# Reviewing side-chain swaps in a nanobody against a Rhodococcus nucleotidyltransferase

This site on a Rhodococcus nucleotidyltransferase mixes aromatic and aliphatic side chains with numerous carboxylates and an arginine. A binder has to cover the greasy surfaces without stranding the neighbouring charges away from water.

The target sequence: MDKSLLRFKSFCEEVLSICDEVGVTPIIYGSLAVRHYTGDESIPVNDLDFLVPDACLGSVLAILNDREIEHSFDSEWRSLILLKGGSKIELDSIELYHPGEHHFDCFDFFGLSLKVIGLTALKAVYDEAAFNDPENPSYKKKCDILRDVPESHLGVVDGPPAAG

The starting nanobody: QVQLQESGGGLVQAGGSLRLSCAASGSTSNIRLRGWYRQAPGKEREQVAGIFINGGTIYADSVKGRFTISRDNDTVYLQMNSLKPEDTAVYYCAAFKPPFSGFRSGTIYWGQGTQVTVSS

Here is the predicted structure of the unmutated complex.
């Protein structure tokens, strides 16, 4: 594991604890998930991106305000950004950012067990990103390296929220 | 791309009801969130209600219990009950094609708006 990612461990653990208080397990996606499936440590990880049910964003926001944790909420794009020590962790609405049924995997992140988006869903995320912004070389690179990952890395199906 | 057409606005007395409709046409297959926004004269546009493709809903506190958003295929409805003069605004429907995280996000399509006027 790239030692530069160790800077996220304490902050990530705090975010997992907050999510546990509201009764949800967040799902990592984005660049860290790409590293998980590809093993490619050349992929930059400048922040951690999590998916959470949209309904929990208000409850998490209330906890952040109560504890005076630096954050900003984009109510239009349903994205909650947390900031600590120059590091960024983002909580994004599952309902808006994920294209369908959730399959997931788990992996160790410096002793933390992280739930990660399934490979098929992750491929769909980056296919959409590359389609929507075809001039972004980072999205195309991630599409290409994910294409080469064997389907044996398929995750476990996770049920939707009862209201969903 | 995506075209949105609102209908159902008009003049109604306080305590009354209206039903807004928003029909979507064009490339609609990748829309994950549909919603209603409103803008009163001299005020910023605000979210009123939203509905996700999976059926989950969002409501502004000011309309919760009075307004109901629903969806039937490419048409989204806003049932507005117990209307108040402060609900007077131009109502816009919106459709969100998926963002990706960061500054290179998805697209929001807007309707032209429909006037709702609630008289006391």

Residues are numbered sequentially along each chain, not by an antibody scheme. All structures here are computed, and each statement about binding is a prediction drawn from a modeled interface, not a measurement.

At the outset, the binder's CDR1 reaches target Leu96 and Glu128, while CDR2 meets Asp54, Arg78, Glu95 and Leu96. CDR3 stretches from target Glu76 and Trp77 to the helical surface around Tyr126 and Tyr139. Each variant carries one swap in the binder and is compared with the parent, the best design so far.

## Phe100→Val

Binder Phe100, in CDR3, rests against target Val125, Tyr126, Ala129 and Tyr139. With valine there, predicted engagement of the target intensifies. Val100 keeps those contacts, and its backbone forms hydrogen bonds to target Tyr29 and Tyr139. The smaller side chain probably lets the loop settle closer while still covering the hydrophobic patch. This variant becomes the parent.

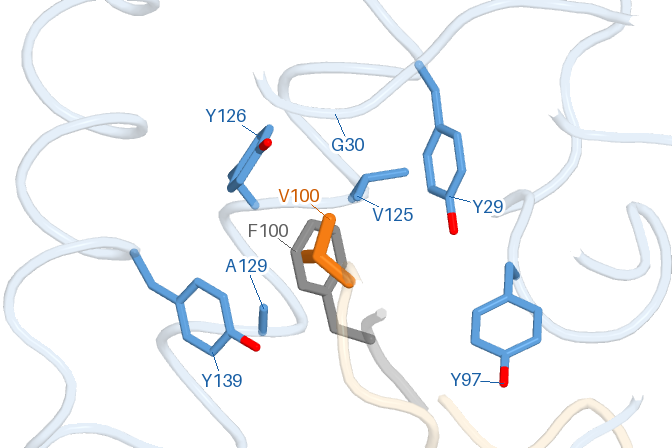
Phe100→Val near target Tyr29, Val125, Tyr126, Ala129 and Tyr139, with the old side chain gray, the new one orange and target residues blue. Here and below, any dashes link polar atoms that lie close in one sampled model; the description keeps to bonds found in a majority of the models.

## Asn30→Gly

In CDR1, binder Asn30 lies against target Glu128. For predicted binding, the swap to glycine is detrimental. Gly30 makes no lasting contact, and binder Phe103 trades target Asp74 and Trp77 for Tyr139. Losing the side chain may both uncover this edge of the interface and loosen the loop.

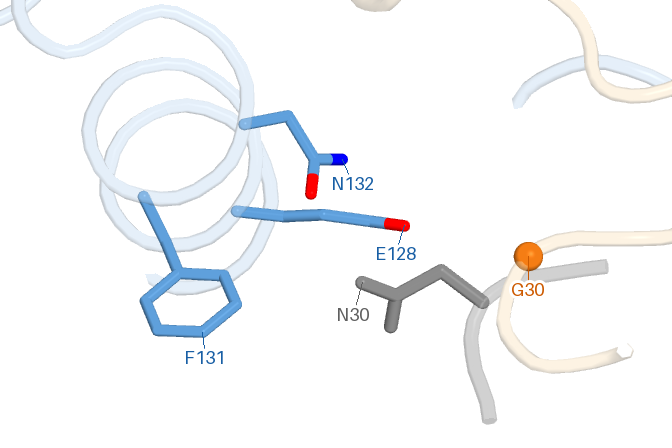
Asn30→Gly beside target Glu128, Phe131 and Asn132.

## Ile108→Phe

Binder Ile108, in CDR3, leans on target Trp77. Phenylalanine is modeled in its place, and it appears to impair binding severely. No reliable complex emerges, so there are no new contacts to read. Perhaps the rigid ring cannot fit where the branched chain sits.

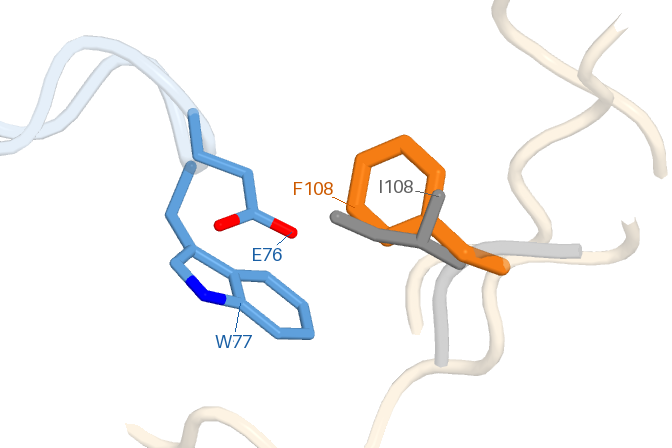
Ile108→Phe beside target Glu76 and Trp77.

## Phe52→His

The CDR2 ring of binder Phe52 covers target Asp54, Glu95 and Leu96. Computed engagement wanes sharply in the histidine variant, which finds no dependable binding arrangement. Despite the nearby acids, a smaller, more polar ring may be a poor cover for Leu96.

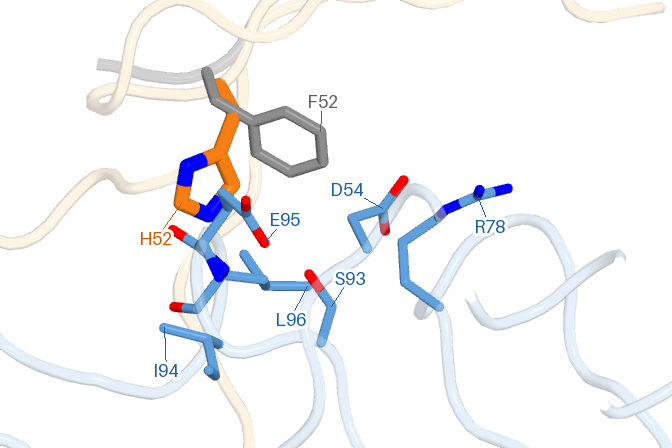
Phe52→His laid onto the parent's pose, near target Asp54, Glu95 and Leu96.

## Arg32→Tyr

Binder Arg32, in CDR1, forms a salt bridge with target Glu128, hydrogen-bonds to the backbone of Leu96 and His98, and lies along those residues and Pro99. Tyrosine here is predicted to be highly detrimental, and the variant's placement on the target is uncertain. A neutral phenol presumably replaces neither the charge nor the guanidinium's spread of hydrogen-bond donors.

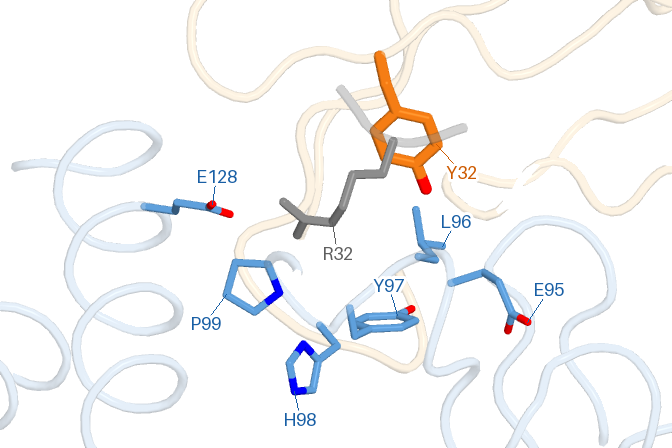
Arg32→Tyr laid onto the parent's pose, near target Leu96, His98, Pro99 and Glu128.

## Gly102→Tyr

Binder Gly102, in CDR3, only grazes target Ser79, Glu90, Asp92 and Tyr97. Modeling a tyrosine here appears to leave binding essentially unaffected. Tyr102 hydrogen-bonds to target Asp74 and contacts Trp77, Ser79 and Ile81, but binder Phe103 gives up Asp74 and Trp77. One ring seems to take over from another for no net gain, and Gly102 stays.

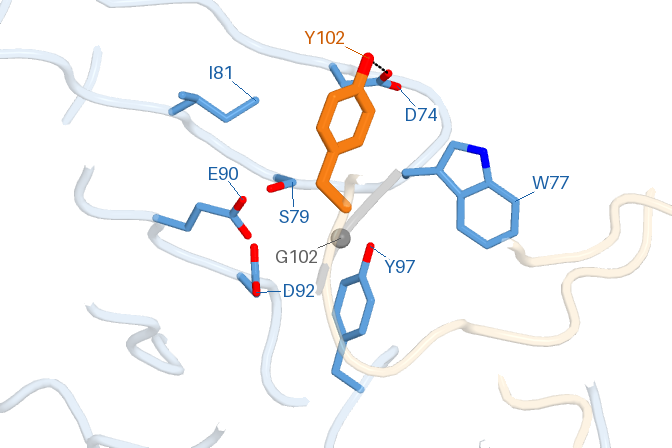
Gly102→Tyr among target Asp74, Trp77, Ser79 and Ile81.

## Phe52→Trp

This swap puts an indole where binder Phe52 meets target Asp54, Glu95 and Leu96. Predicted engagement falls steeply, with no trustworthy model of the complex. Taken with histidine, the result suggests that aromaticity is not enough and that this spot suits the size and nonpolar character of a phenyl ring.

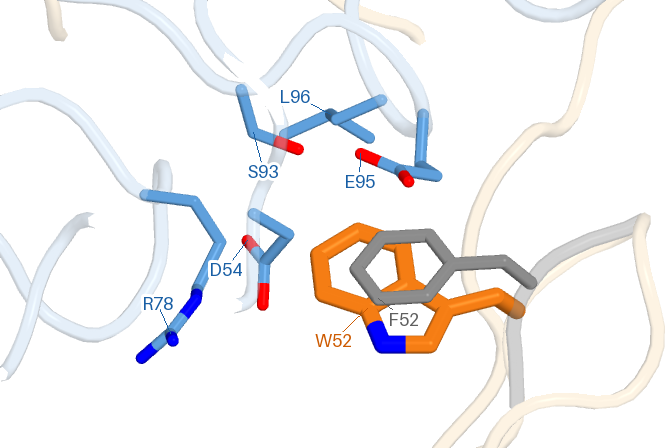
Phe52→Trp near target Asp54, Arg78, Glu95 and Leu96.

## Ser105→Asn

Binder Ser105, in CDR3, brushes target Tyr139. For computed binding, asparagine is neutral. Asn105 makes the same glancing contact, probably because the position faces mostly solvent. The parent keeps its serine.

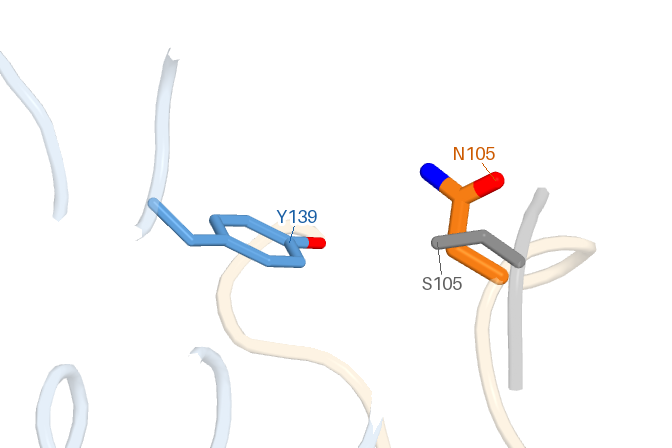
Ser105→Asn beside target Tyr139.

## Arg32→Lys

Lysine preserves the charge of binder Arg32, which pairs with target Glu128 and engages the Leu96–Pro99 stretch. In the model, it appears to impair binding greatly. Lys32 retains the salt bridge but loses the backbone hydrogen bonds and the packing along that stretch. Charge alone seems insufficient, since a compact ammonium group cannot span partners as a flat guanidinium does.

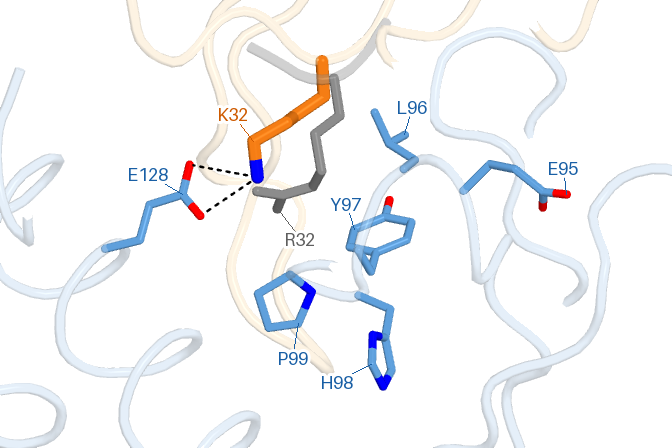
Arg32→Lys near target Leu96, His98, Pro99 and Glu128.

## Ile58→Lys

In CDR2, binder Ile58 sits against target Arg78. Engagement by the lysine variant is predicted to wane markedly. Lys58 still touches Arg78 but brings a positive charge close to it, and binder Arg32 loses its hydrogen bond to the target's Leu96 backbone. Repulsion is the likely cause, even on this largely acidic surface.

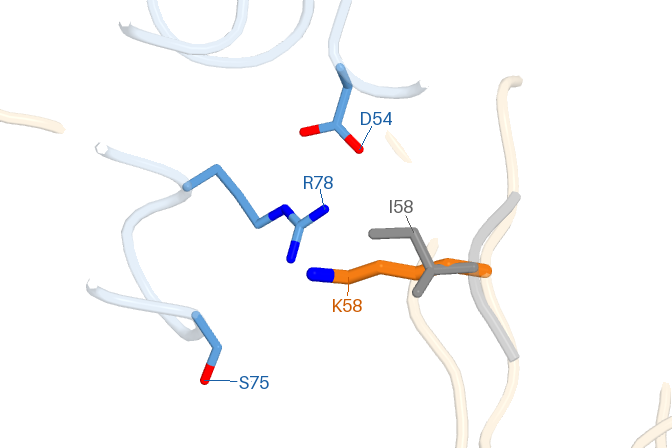
Ile58→Lys near target Asp54, Ser75 and Arg78.

## Ile58→Phe

Here a phenyl ring replaces binder Ile58 against target Arg78. For predicted binding, the swap is strongly beneficial. Phe58 keeps that contact, binder Asn30 gains a hydrogen bond to target Asn132, and framework Gln47 bonds to the side chain and backbone of target Ser75. A cation–π interaction with the arginine is a plausible reason, perhaps helped by a slight reseating of the nanobody. Phe58 joins Val100 in the parent.

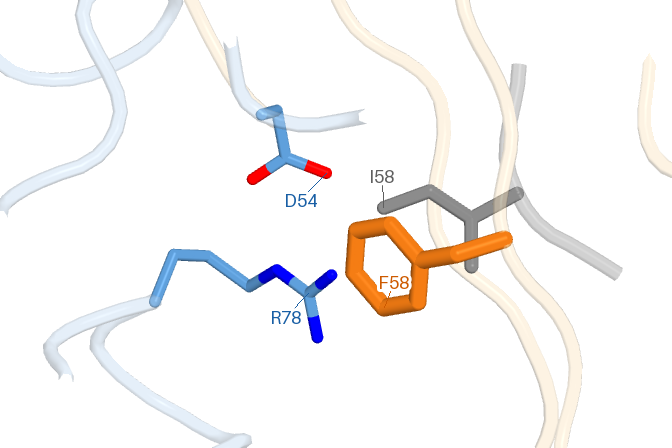
Ile58→Phe near target Asp54 and Arg78.

## Asn30→Gly with Phe58 present

Binder Asn30 now hydrogen-bonds to target Asn132 as well as touching Glu128. Glycine, modeled on this parent, appears to impair binding severely. Gly30 scarcely reaches Glu128, and both its position and binder Lys97 lose contact with Asn132. The penalty may be larger than before because the asparagine now has a hydrogen bond to lose.

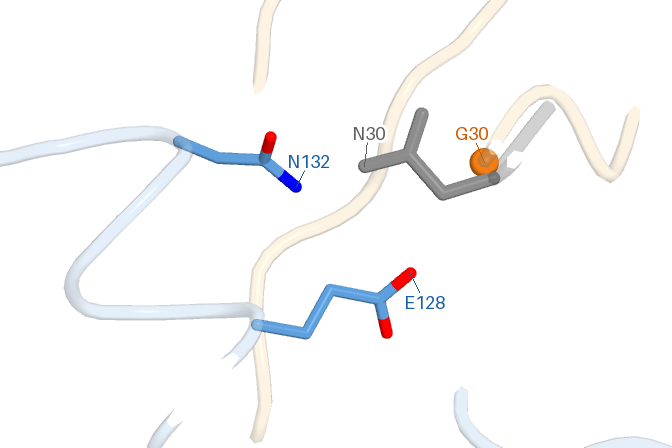
Asn30→Gly beside target Glu128 and Asn132.

## Arg32→Lys with Phe58 present

In this parent, binder Arg32 still links target Glu128 to the backbone of Leu96 and His98. Computed engagement drops sharply with lysine. Only the salt bridge survives at this position, and new contacts from binder Arg104 to target Trp77 and Ser79 do not compensate. Seen on both parents, the loss points to the backbone hydrogen bonds as central to the arginine's role.

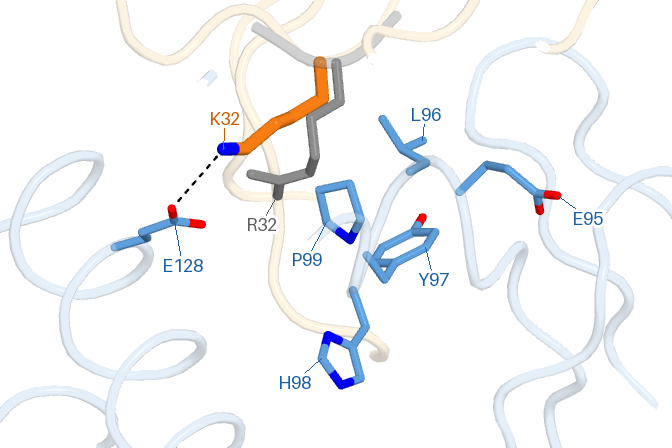
Arg32→Lys near target Leu96, Tyr97, His98 and Glu128.

## Phe96→Leu

Binder Phe96, in CDR3, nestles against target Glu76 and Trp77. Leucine is expected to be detrimental to binding. It reaches the same residues, but binder Asn30, Lys97 and Val100 lose contact with target Glu128, Asn132 and Val125, respectively. A ring may fit the tryptophan better and so help hold the rest of the interface in place.

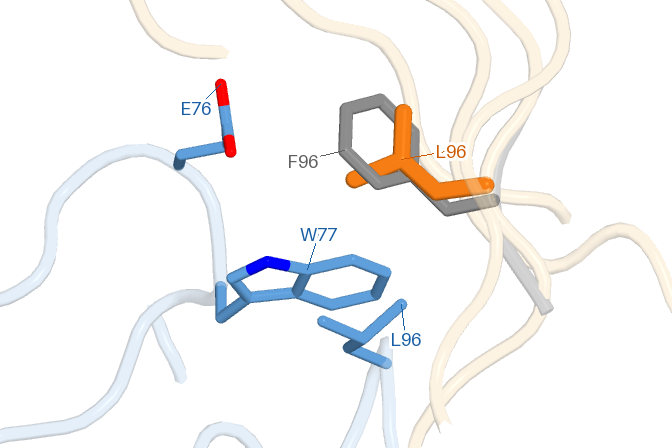
Phe96→Leu in the binder, near target Glu76, Trp77 and Leu96.

## Ser29→Phe

Binder Ser29, in CDR1, has no persistent contact with the target. The modeled swap to phenylalanine appears to impair binding drastically, leaving no convincing bound arrangement. The contacts do not explain this, though a bulky ring might distort the loop that presents Asn30 and Arg32.

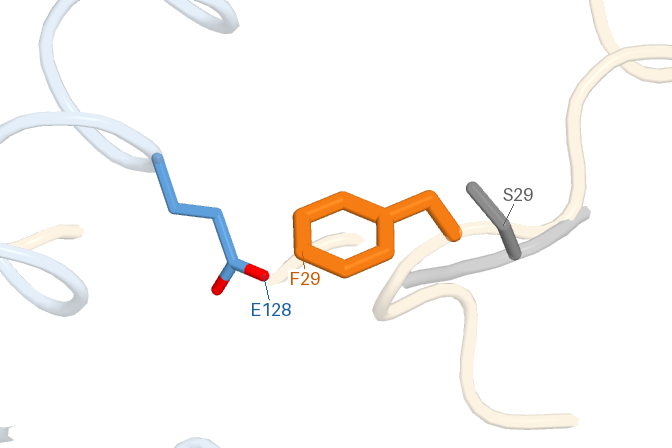
Ser29→Phe laid onto the parent's pose, with target Glu128.

## Phe103→Ser

In the current parent, binder Phe103 of CDR3 rests on target Tyr139. Predicted engagement persists about unchanged with serine. Ser103 hydrogen-bonds to Tyr139, while the backbone of binder Val100 loses its bond to that residue. The exchanges seem to balance, so the ring looks dispensable, but the swap is not adopted.

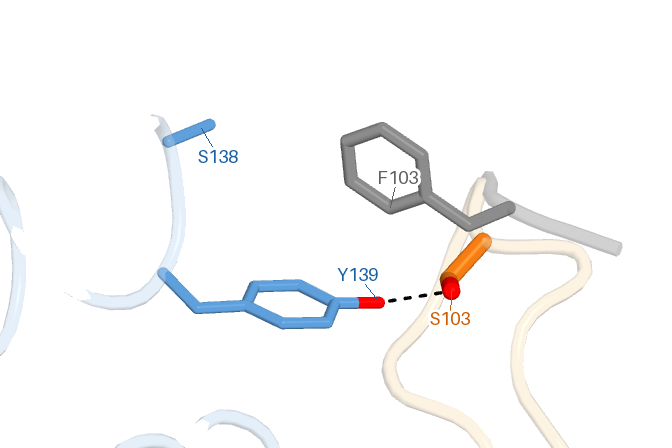
Phe103→Ser beside target Ser138 and Tyr139.

## Ser105→Gly

Binder Ser105 now skims target Asp133 and Tyr139. For modeled binding, removing its side chain is neutral. Gly105 keeps only a faint contact with Asp133. Like the asparagine result, this suggests a peripheral position that contributes little, and the parent is unchanged.

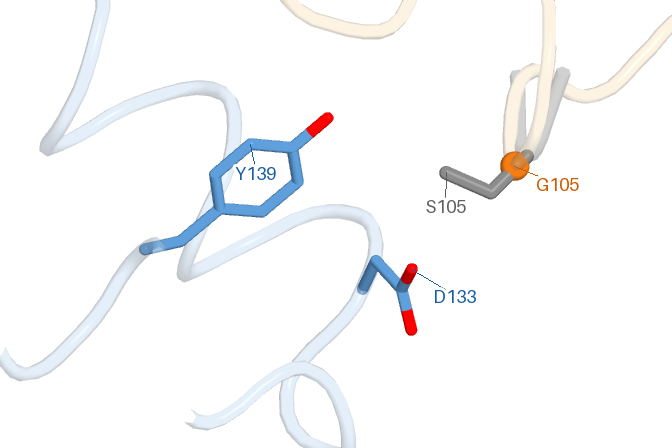
Ser105→Gly near target Asp133 and Tyr139.

## Leu33→Gln

Binder Leu33, in CDR1, makes a nonpolar contact with target Leu96. Glutamine is modeled in this case, and it appears to impair binding. Gln33 leaves that leucine and hydrogen-bonds to the backbone of target Glu76. The new bond probably does not repay the lost hydrophobic contact and the cost of desolvating an amide.

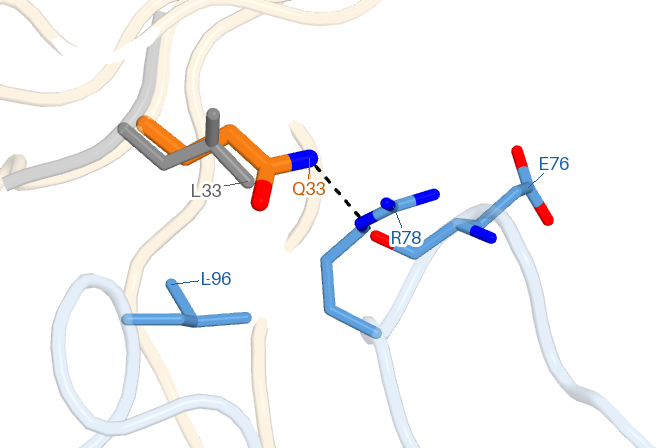
Leu33→Gln near target Glu76, Arg78 and Leu96.

## The resulting design

The best design carries Phe100→Val and Ile58→Phe. It is predicted to bind far better than the starting nanobody, and its interface is modeled with confidence.

Its sequence: QVQLQESGGGLVQAGGSLRLSCAASGSTSNIRLRGWYRQAPGKEREQVAGIFINGGTFYADSVKGRFTISRDNDTVYLQMNSLKPEDTAVYYCAAFKPPVSGFRSGTIYWGQGTQVTVSS

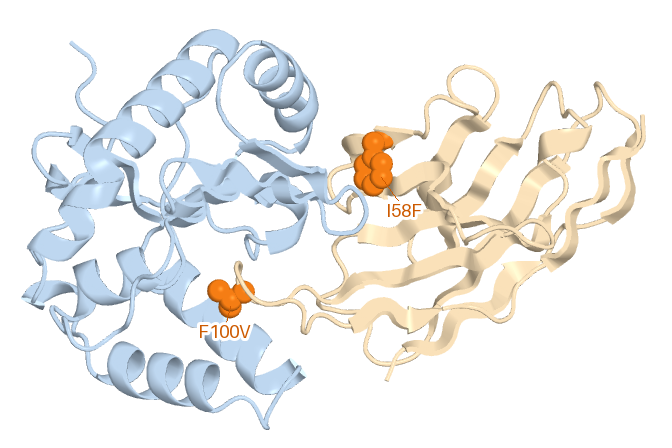
The final complex, with the target pale blue, the binder pale orange and the side chains that differ from the start as orange spheres.

## What this target wants from a binder

The predictions favor arginine at binder position 32, where it can pair with target Glu128 and also bond to the backbone of Leu96 and His98. Nearby, binder Asn30 supplies a polar contact with target Asn132.

They also favor nonpolar side chains of particular shapes. Binder Phe52 and Leu33 cover target Leu96, binder Phe96 and Ile108 meet target Trp77, and binder Phe58 lies against target Arg78. At position 100, a compact valine suits the target's patch of Val125, Tyr126 and Tyr139 better than a ring does.

The models argue against positive charge beside target Arg78, polar replacements facing target Leu96, lysine or tyrosine at binder position 32, glycine at 30, and bulkier rings at 29, 52 or 108. Binder positions 102, 103 and 105 tolerate the swaps tried without a predicted gain, which makes them the likeliest places to adjust other properties.